# Fitting a minibinder to a BON domain surface

The binder covered a largely helical patch on a BON domain-containing protein from Planctomycetales. Tyrosines, a glutamine, a valine, a threonine and an arginine lined the helical part, and a neighbouring loop added a serine and another tyrosine.

Target sequence: MPSSATLDQVQAHFRRSSYPQMAAYVADVDNGVVTLAGEAPTYYAKQVVQTIAARCPGVAHVANAVEVRSWR

Starting binder, 82 residues: MLSEEEMRRLRRRAEAALERLRRRYAGLSPELAEEVEFIEAAREGALALIYEVGDEEEGKRMLEDFFREAERHLAERRRALQ

A model of the two together, with the target as the first chain:
Amino acid sequence: MPSSATLDQVQAHFRRSSYPQMAAYVADVDNGVVTLAGEAPTYYAKQVVQTIAARCPGVAHVANAVEVRSWR
Amino acid sequence: MLSEEEMRRLRRRAEAALERLRRRYAGLSPELAEEVEFIEAAREGALALIYEVGDEEEGKRMLEDFFREAERHLAERRRALQ
């Protein structure tokens, strides 16, 4: 069985992406499940962070709890 | 939840927007082609969210916002690569 991704591996995956700053949304990695949390300015950002995490080798599931900030 | 017909219309709209980004950006460099491919993948999550919203007009607005932000990113990346 391939190994589940670790927190460090997921964060390194983000750092290699076009959105390295979005590593800040990674709240937890456990048994191949990445939990994303925090506040994003747009729905685009919420979907981008999910897509980056889902493409990381060893990630089986992404739980996306990122909230989109209301417009002022 | 949206009907099958409503989802087909929104998917066609999303595909047209994606194809416009491919034409404008994907041929400029391998890096931008990869960015467009990534946006294609991210679009599937956006469509899943829109399906749950259940209103086609709101779905159109969400797609417009999605592709506006995607193009802003592509334009920024193009400038950074030059």

On the binder's second helix, Glu35 hydrogen-bonded to target Ser18, while Phe38 lay against target Tyr19, Val48, Thr51, Ile52 and Arg55. Binder Ala42 met target Thr51, and binder Leu49 met target Tyr43. On the binder's third helix, Phe66, Glu69 and Ala70 gathered around target Tyr44, and His73 hydrogen-bonded to target Tyr19.

All structures and binding effects described here were computed, not measured.

## Round 1: E35L/R77L

The predicted outcome of E35L/R77L for engagement of the target was a large loss. Binder Leu35 could not keep the glutamate's hydrogen bond to target Ser18 and only grazed Tyr19, while binder Leu77 gave up the arginine's faint contact with that serine. The loop may prefer a polar partner, although the two effects could not be separated. The starting design remained the running best.

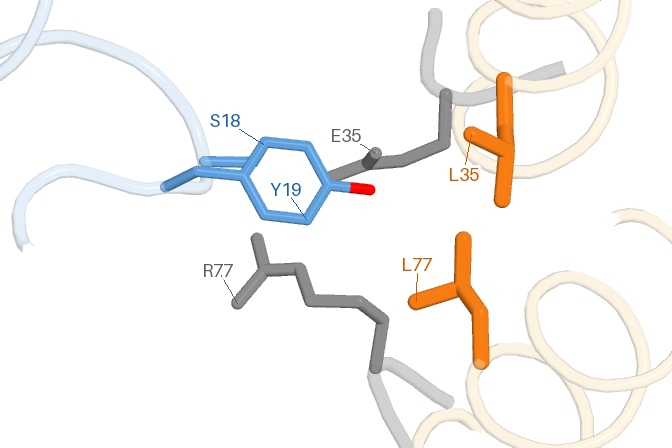
E35L/R77L beside target Ser18 and Tyr19, with old side chains in gray, new ones in orange and target residues in blue. In every panel, a dashed line is a polar contact in that particular model; a bond that most other predictions lack is treated as absent in the text.

## Round 2: A41V/A46L

Carrying A41V/A46L, the binder was predicted to bind better than the running best. Both alanines had scarcely reached the target. Now binder Val41 rested on target Thr51, and binder Leu46 on target Tyr43 and Gln47. The larger hydrophobic side chains probably filled spare room, though neither could be credited alone. Both were carried forward.

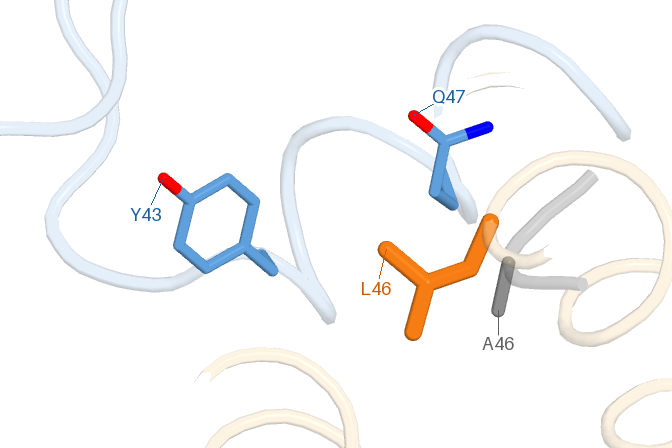
A46L beside target Tyr43 and Gln47.

## Round 3: A42S/L49S

As a result of A42S/L49S, much predicted affinity was lost. Binder Ser42 kept the alanine's contact with target Gln47 and added a hydrogen bond to Thr51. Binder Ser49, however, surrendered the leucine's packing against target Tyr43 and Lys46 and merely brushed Gln47. Losing that nonpolar cover plausibly outweighed the new bond, and the pair was dropped.

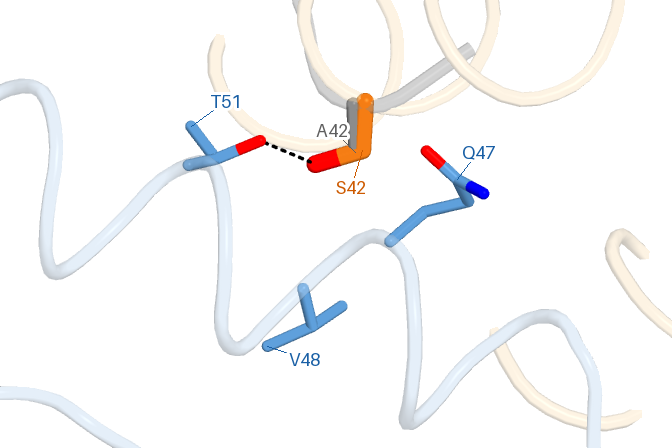
A42S with target Gln47, Val48 and Thr51.

## Round 4: G45L/D65I

Grafting G45L/D65I onto the running best greatly loosened its modelled grip, leaving no reliable bound arrangement. Binder Gly45 had lightly touched target Gln47 and Gln50, whereas binder Asp65 had made no lasting contact. Glycine lets helices approach closely, so a leucine there may have wedged them apart, but D65I could also have contributed.

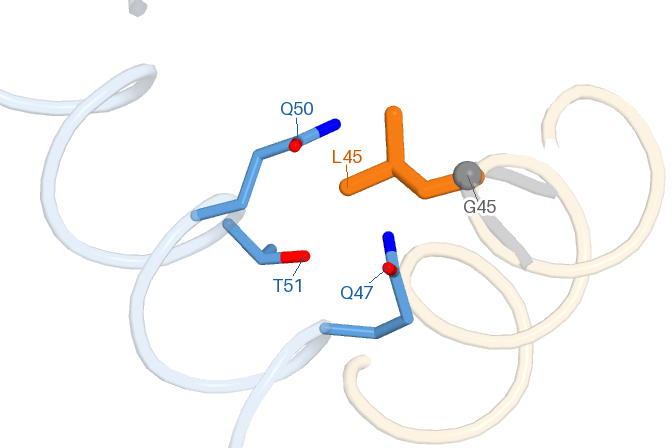
G45L laid onto the earlier design's pose, near target Gln47, Gln50 and Thr51.

## Round 5: A42Q

The computed outcome of A42Q was a large loss of engagement. Binder Ala42 had sat against target Gln47, and with glutamine in its place the binder could not be positioned with confidence. The likeliest reading was that a space suited to a methyl group could not hold the longer side chain.

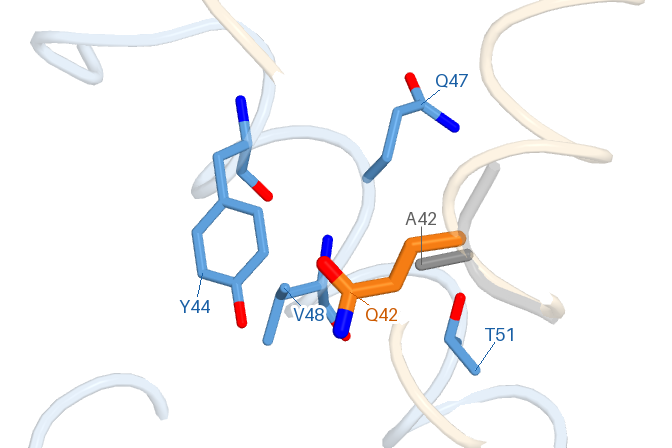
A42Q superimposed on the earlier design's pose, among target Tyr44, Gln47, Val48 and Thr51.

## Round 6: F38I/A42S

With F38I/A42S, the binder was expected to bind better than the running best. Binder Ile38 retained the phenylalanine's contacts with target Thr51 and Arg55 but released Val48 and Ile52. Binder Ser42 nestled against target Gln47 and Val48, hydrogen-bonded to the Gln47 backbone, and bonded to Thr51 through both its side chain and its backbone. Elsewhere, binder Arg77 settled on target Ser18, and binder Leu46 left target Gln47.

Serine seemed small enough to bring a hydroxyl into this tight spot. It had also been part of the losing pair in round 3, however, so the credit belonged to the combination, which became the running best.

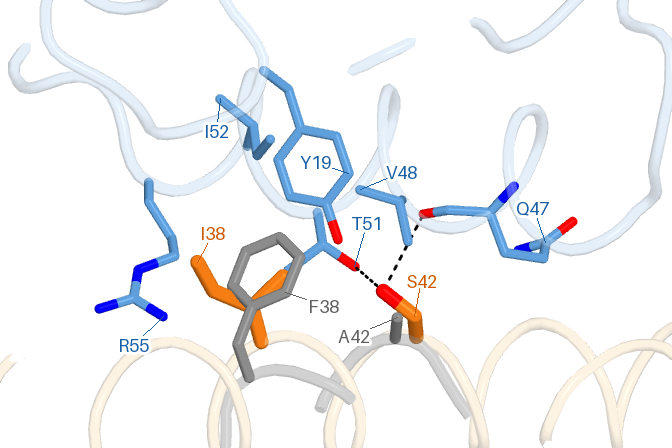
F38I/A42S with target Tyr19, Gln47, Val48, Thr51, Ile52 and Arg55.

## Round 7: E35Y

Following E35Y, predicted affinity fell sharply. Binder Tyr35 lay against target Ser18 and Tyr19 without the glutamate's hydrogen bond. Binder Ile38 also shifted from target Thr51 and Arg55 to Val48, and binder Arg77 lost target Ser18. The ring apparently both removed a useful polar contact and disturbed its neighbours.

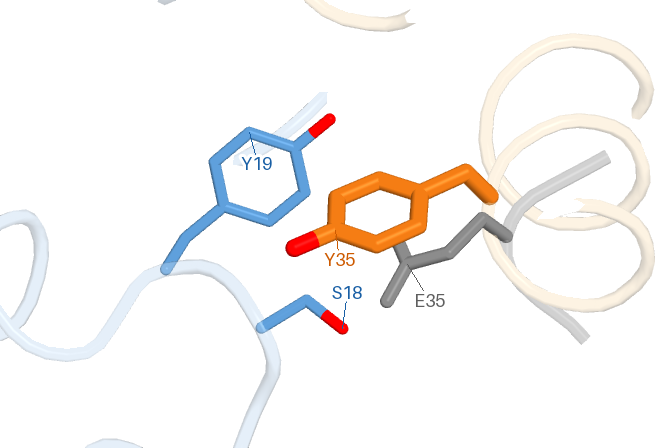
E35Y next to target Ser18 and Tyr19.

## Round 8: E35V/L46Y

Adding E35V/L46Y to the running best weakened its predicted hold severely. Binder Val35 lost the hydrogen bond to target Ser18, while binder Tyr46 reached target Gln47 as well as Tyr43. Binder Glu37 gained a salt bridge to target Arg55, but binder Ser42 lost its backbone bond to target Thr51. The missing bond to the loop was again a suspect, though the bulkier tyrosine may have shared the blame.

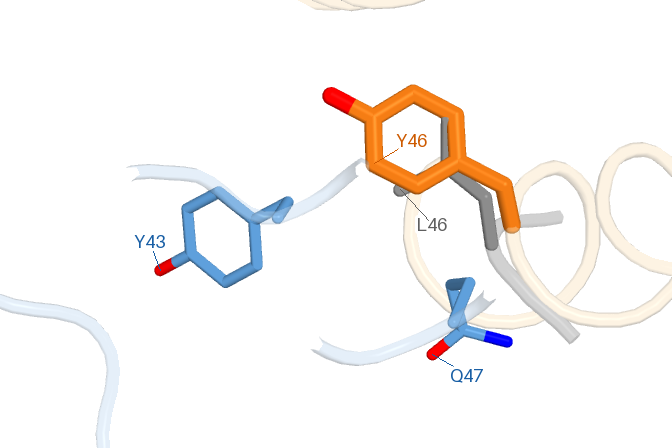
L46Y beside target Tyr43 and Gln47.

## Round 9: S42L

For modelled engagement of the target, S42L brought a large loss. Binder Ser42 had hydrogen-bonded to target Gln47 and Thr51, and the leucine variant yielded no trustworthy complex. Since polar glutamine and nonpolar leucine had both failed where alanine and serine fitted, size was the probable limit.

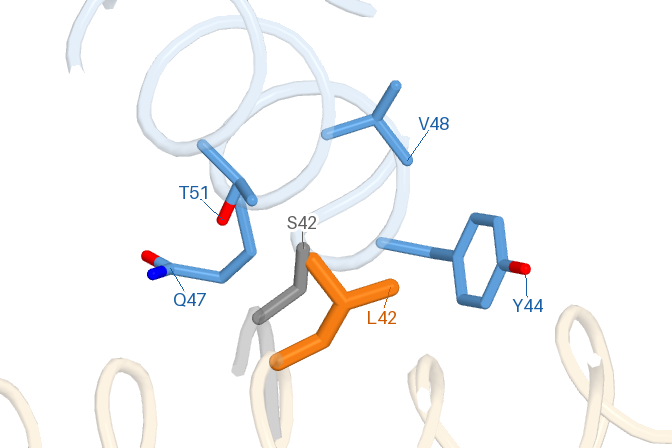
S42L among target Tyr44, Gln47, Val48 and Thr51.

## Round 10: L49V

Carrying L49V, the binder was computed to bind better than the running best. Binder Val49 stayed against target Tyr43 and let go of Lys46, which the leucine had also touched. A compact hydrophobic group apparently sufficed beside the ring, but the contacts did not explain the gain. L49V was carried forward.

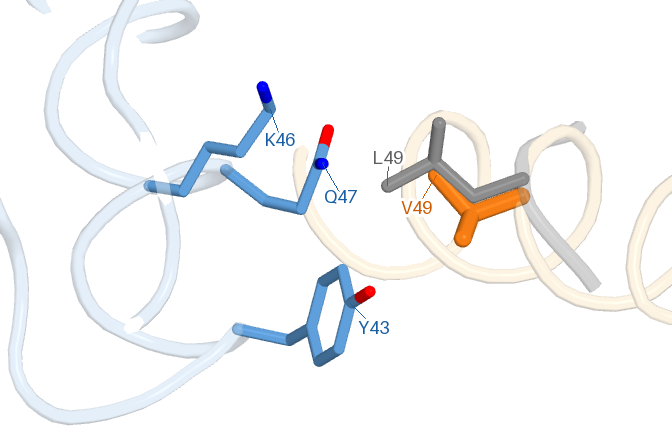
L49V with target Tyr43, Lys46 and Gln47.

## Round 11: S42W/L46Y

As a result of S42W/L46Y, expected affinity dropped steeply. Binder Ser42 had fitted against target Gln47, Val48 and Thr51, and binder Leu46 against target Tyr43, but the variant had no dependable placement. Tryptophan probably overfilled the serine's site, in line with rounds 5 and 9. The effect of L46Y again could not be isolated.

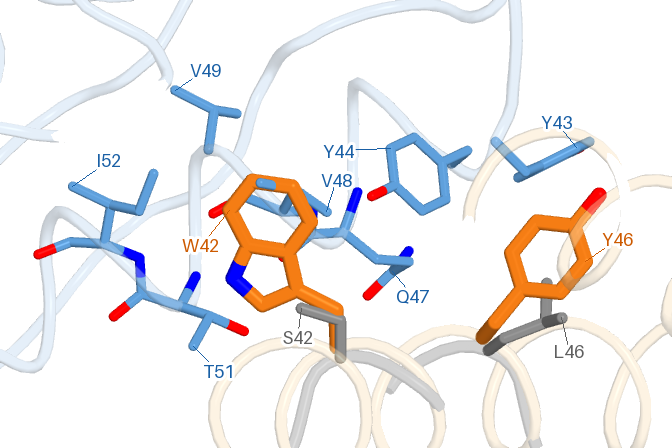
S42W/L46Y laid onto the earlier design's pose, with target residues including Tyr43, Tyr44, Gln47, Val48 and Thr51.

## Round 12: I38W/V49Q

Grafting I38W/V49Q onto the running best loosened its predicted grip greatly. Binder Trp38 added target Ile52 to the isoleucine's contacts, while binder Gln49 traded target Tyr43 for Lys46. A salt bridge between binder Glu34 and target Arg55 also disappeared. Crowding near the arginine, poorer cover of the tyrosine, or both could have been responsible.

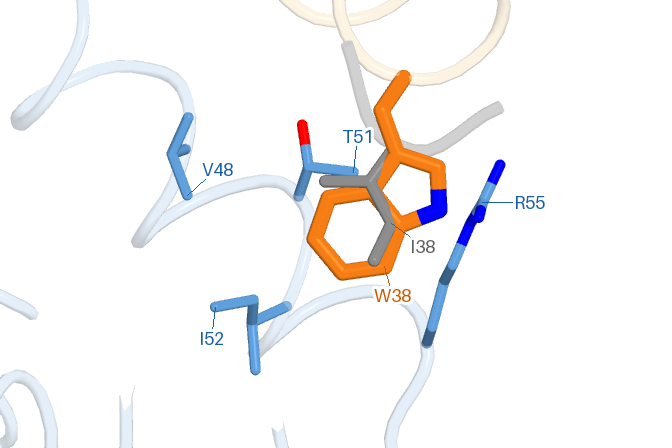
I38W near target Val48, Thr51, Ile52 and Arg55.

## Round 13: L46D

The outcome of L46D was a large loss in predicted binding. Binder Leu46 had leaned on target Tyr43, whereas the aspartate hardly reached it or Gln47. Binder Met62 lost its contact with that ring too. A short, charged side chain is costly to strip of water and was probably a poor partner for an aromatic surface.

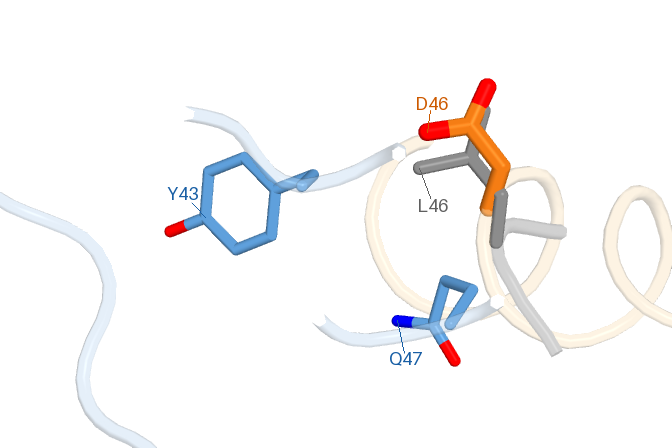
L46D next to target Tyr43 and Gln47.

## Round 14: A70D

Bearing A70D, the binder was predicted to bind far worse than the running best. The methyl group of binder Ala70 had rested on target Tyr44, and with aspartate no convincing complex emerged. Added bulk and a buried charge were both plausible causes.

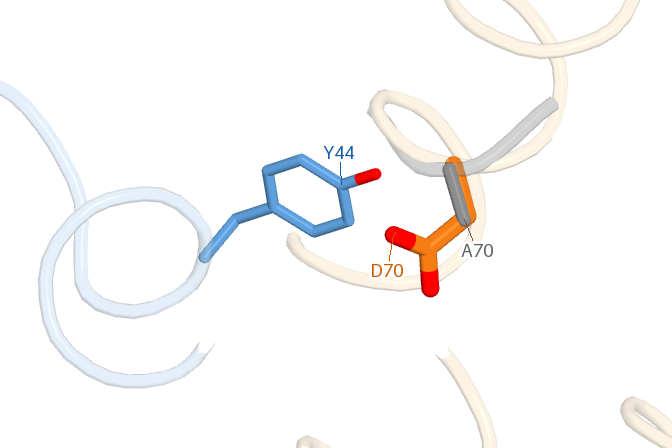
A70D superimposed on the earlier design's pose, beside target Tyr44.

## Round 15: F66L

With F66L, computed affinity toward the target was reduced. Binder Leu66 still touched target Tyr44, as the phenylalanine had, and binder Glu35 and Ile38 even gained contacts with target Tyr19 and Ile52, respectively. The contacts alone did not explain the decline, but a broad aromatic ring may have matched the tyrosine better.

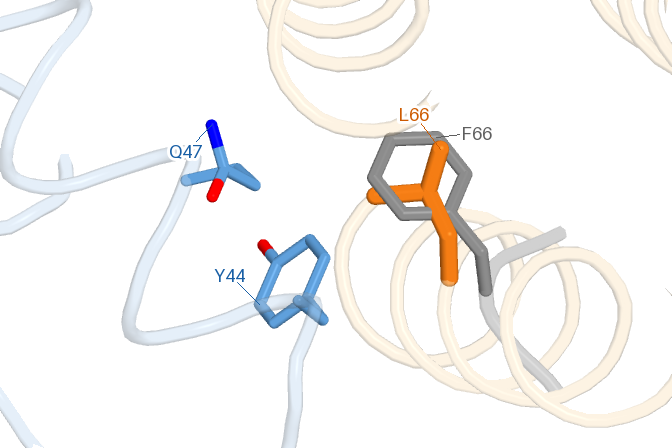
F66L with target Tyr44 and Gln47.

## Round 16: I39A

Introducing I39A into the running best loosened its modelled grip. Binder Ile39 had only skimmed target Tyr44, and alanine made no persistent contact. With so little direct contact at stake, the isoleucine may have mattered by supporting the binder's own helices.

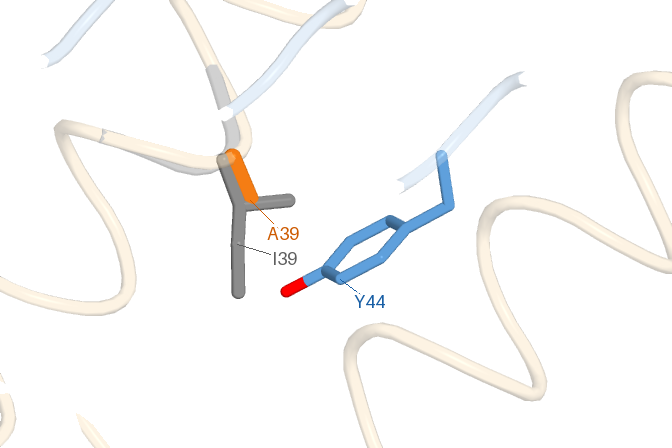
I39A near target Tyr44.

## Round 17: E37K/F66D

The predicted result of E37K/F66D was a large loss of engagement, with no reliable bound structure. Binder Glu37 had lain at the edge of target Arg55, where lysine would bring like charges together. Binder Asp66 put a carboxylate in place of the ring that had met target Tyr44. Either could have hurt, although round 15 had already shown the phenylalanine's position to be sensitive.

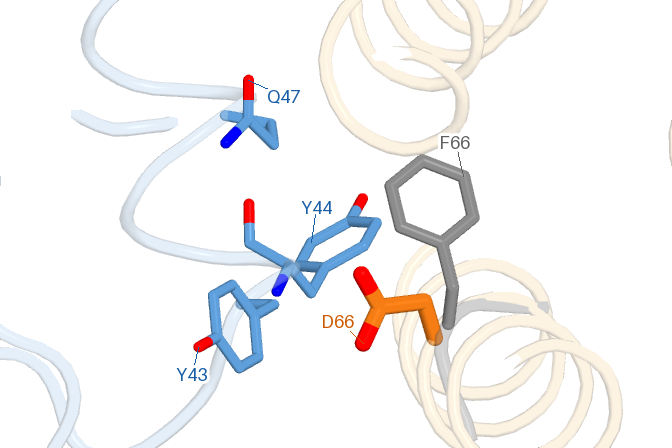
F66D laid onto the earlier design's pose, near target Tyr43, Tyr44 and Gln47.

## Round 18: E35N/R61K

Carrying E35N/R61K, the binder was expected to bind worse than the running best. Binder Asn35 preserved the hydrogen bond to target Ser18, neither residue at binder position 61 engaged the target steadily, and binder Glu37 gained a salt bridge to target Arg55. These contacts left the loss unexplained. Glutamate's length or charge may have mattered, or R61K may have acted within the binder.

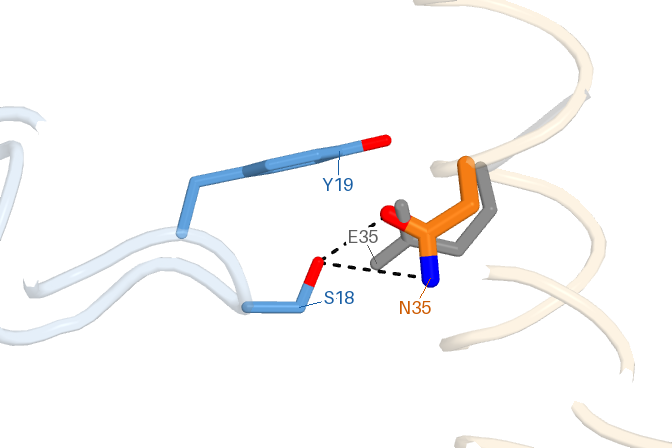
E35N beside target Ser18 and Tyr19.

## What this target wants from a binder

The best design combined A41V/A46L, F38I/A42S and L49V, and was predicted to bind far better than the start, with a confidently modelled interface.

Final binder: MLSEEEMRRLRRRAEAALERLRRRYAGLSPELAEEVEIIEVSREGLLAVIYEVGDEEEGKRMLEDFFREAERHLAERRRALQ

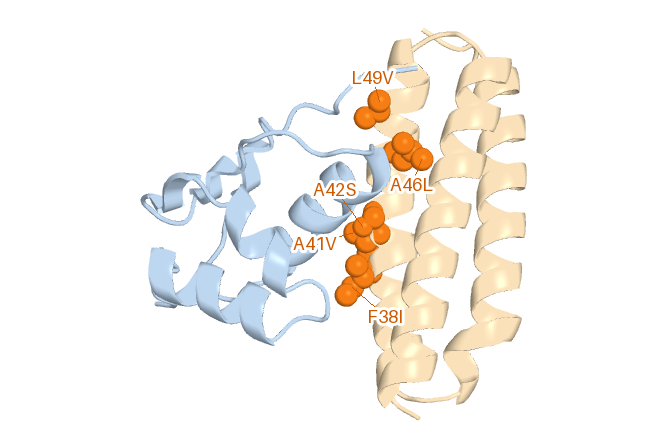
The whole final complex, with the target in pale blue, the binder in pale orange and side chains that differ from the start as orange spheres.

At the centre, the predictions favored a small residue at binder position 42, where serine fitted against target Gln47 and Val48 and hydrogen-bonded to Thr51. Branched hydrophobic residues flanked it: binder Ile38 and Val41 on target Thr51, and binder Leu46 and Val49, joined by Met62, on target Tyr43. Target Tyr44 was best served by an aromatic ring at binder position 66 and a small nonpolar residue at 70, with Glu69 alongside.

At the edges, the favored design used polar side chains. Binder Glu35 bonded to target Ser18, binder His73 to target Ser18 and Tyr19, and binder Glu34 to target Arg55, although only Glu35 was tested by substitution.

The predictions argued against bulk at binder position 42, aspartate at 46 or 70, tyrosine at 35, and trimming Ile39 or Phe66. Less certainly, because the evidence came from paired substitutions, they disfavored aliphatic residues at 35, tryptophan at 38, leucine at 45 and polar residues at 49. Several losing variants gained contacts, so a side chain's fit in size and chemistry appeared to matter more than how much of the target it touched.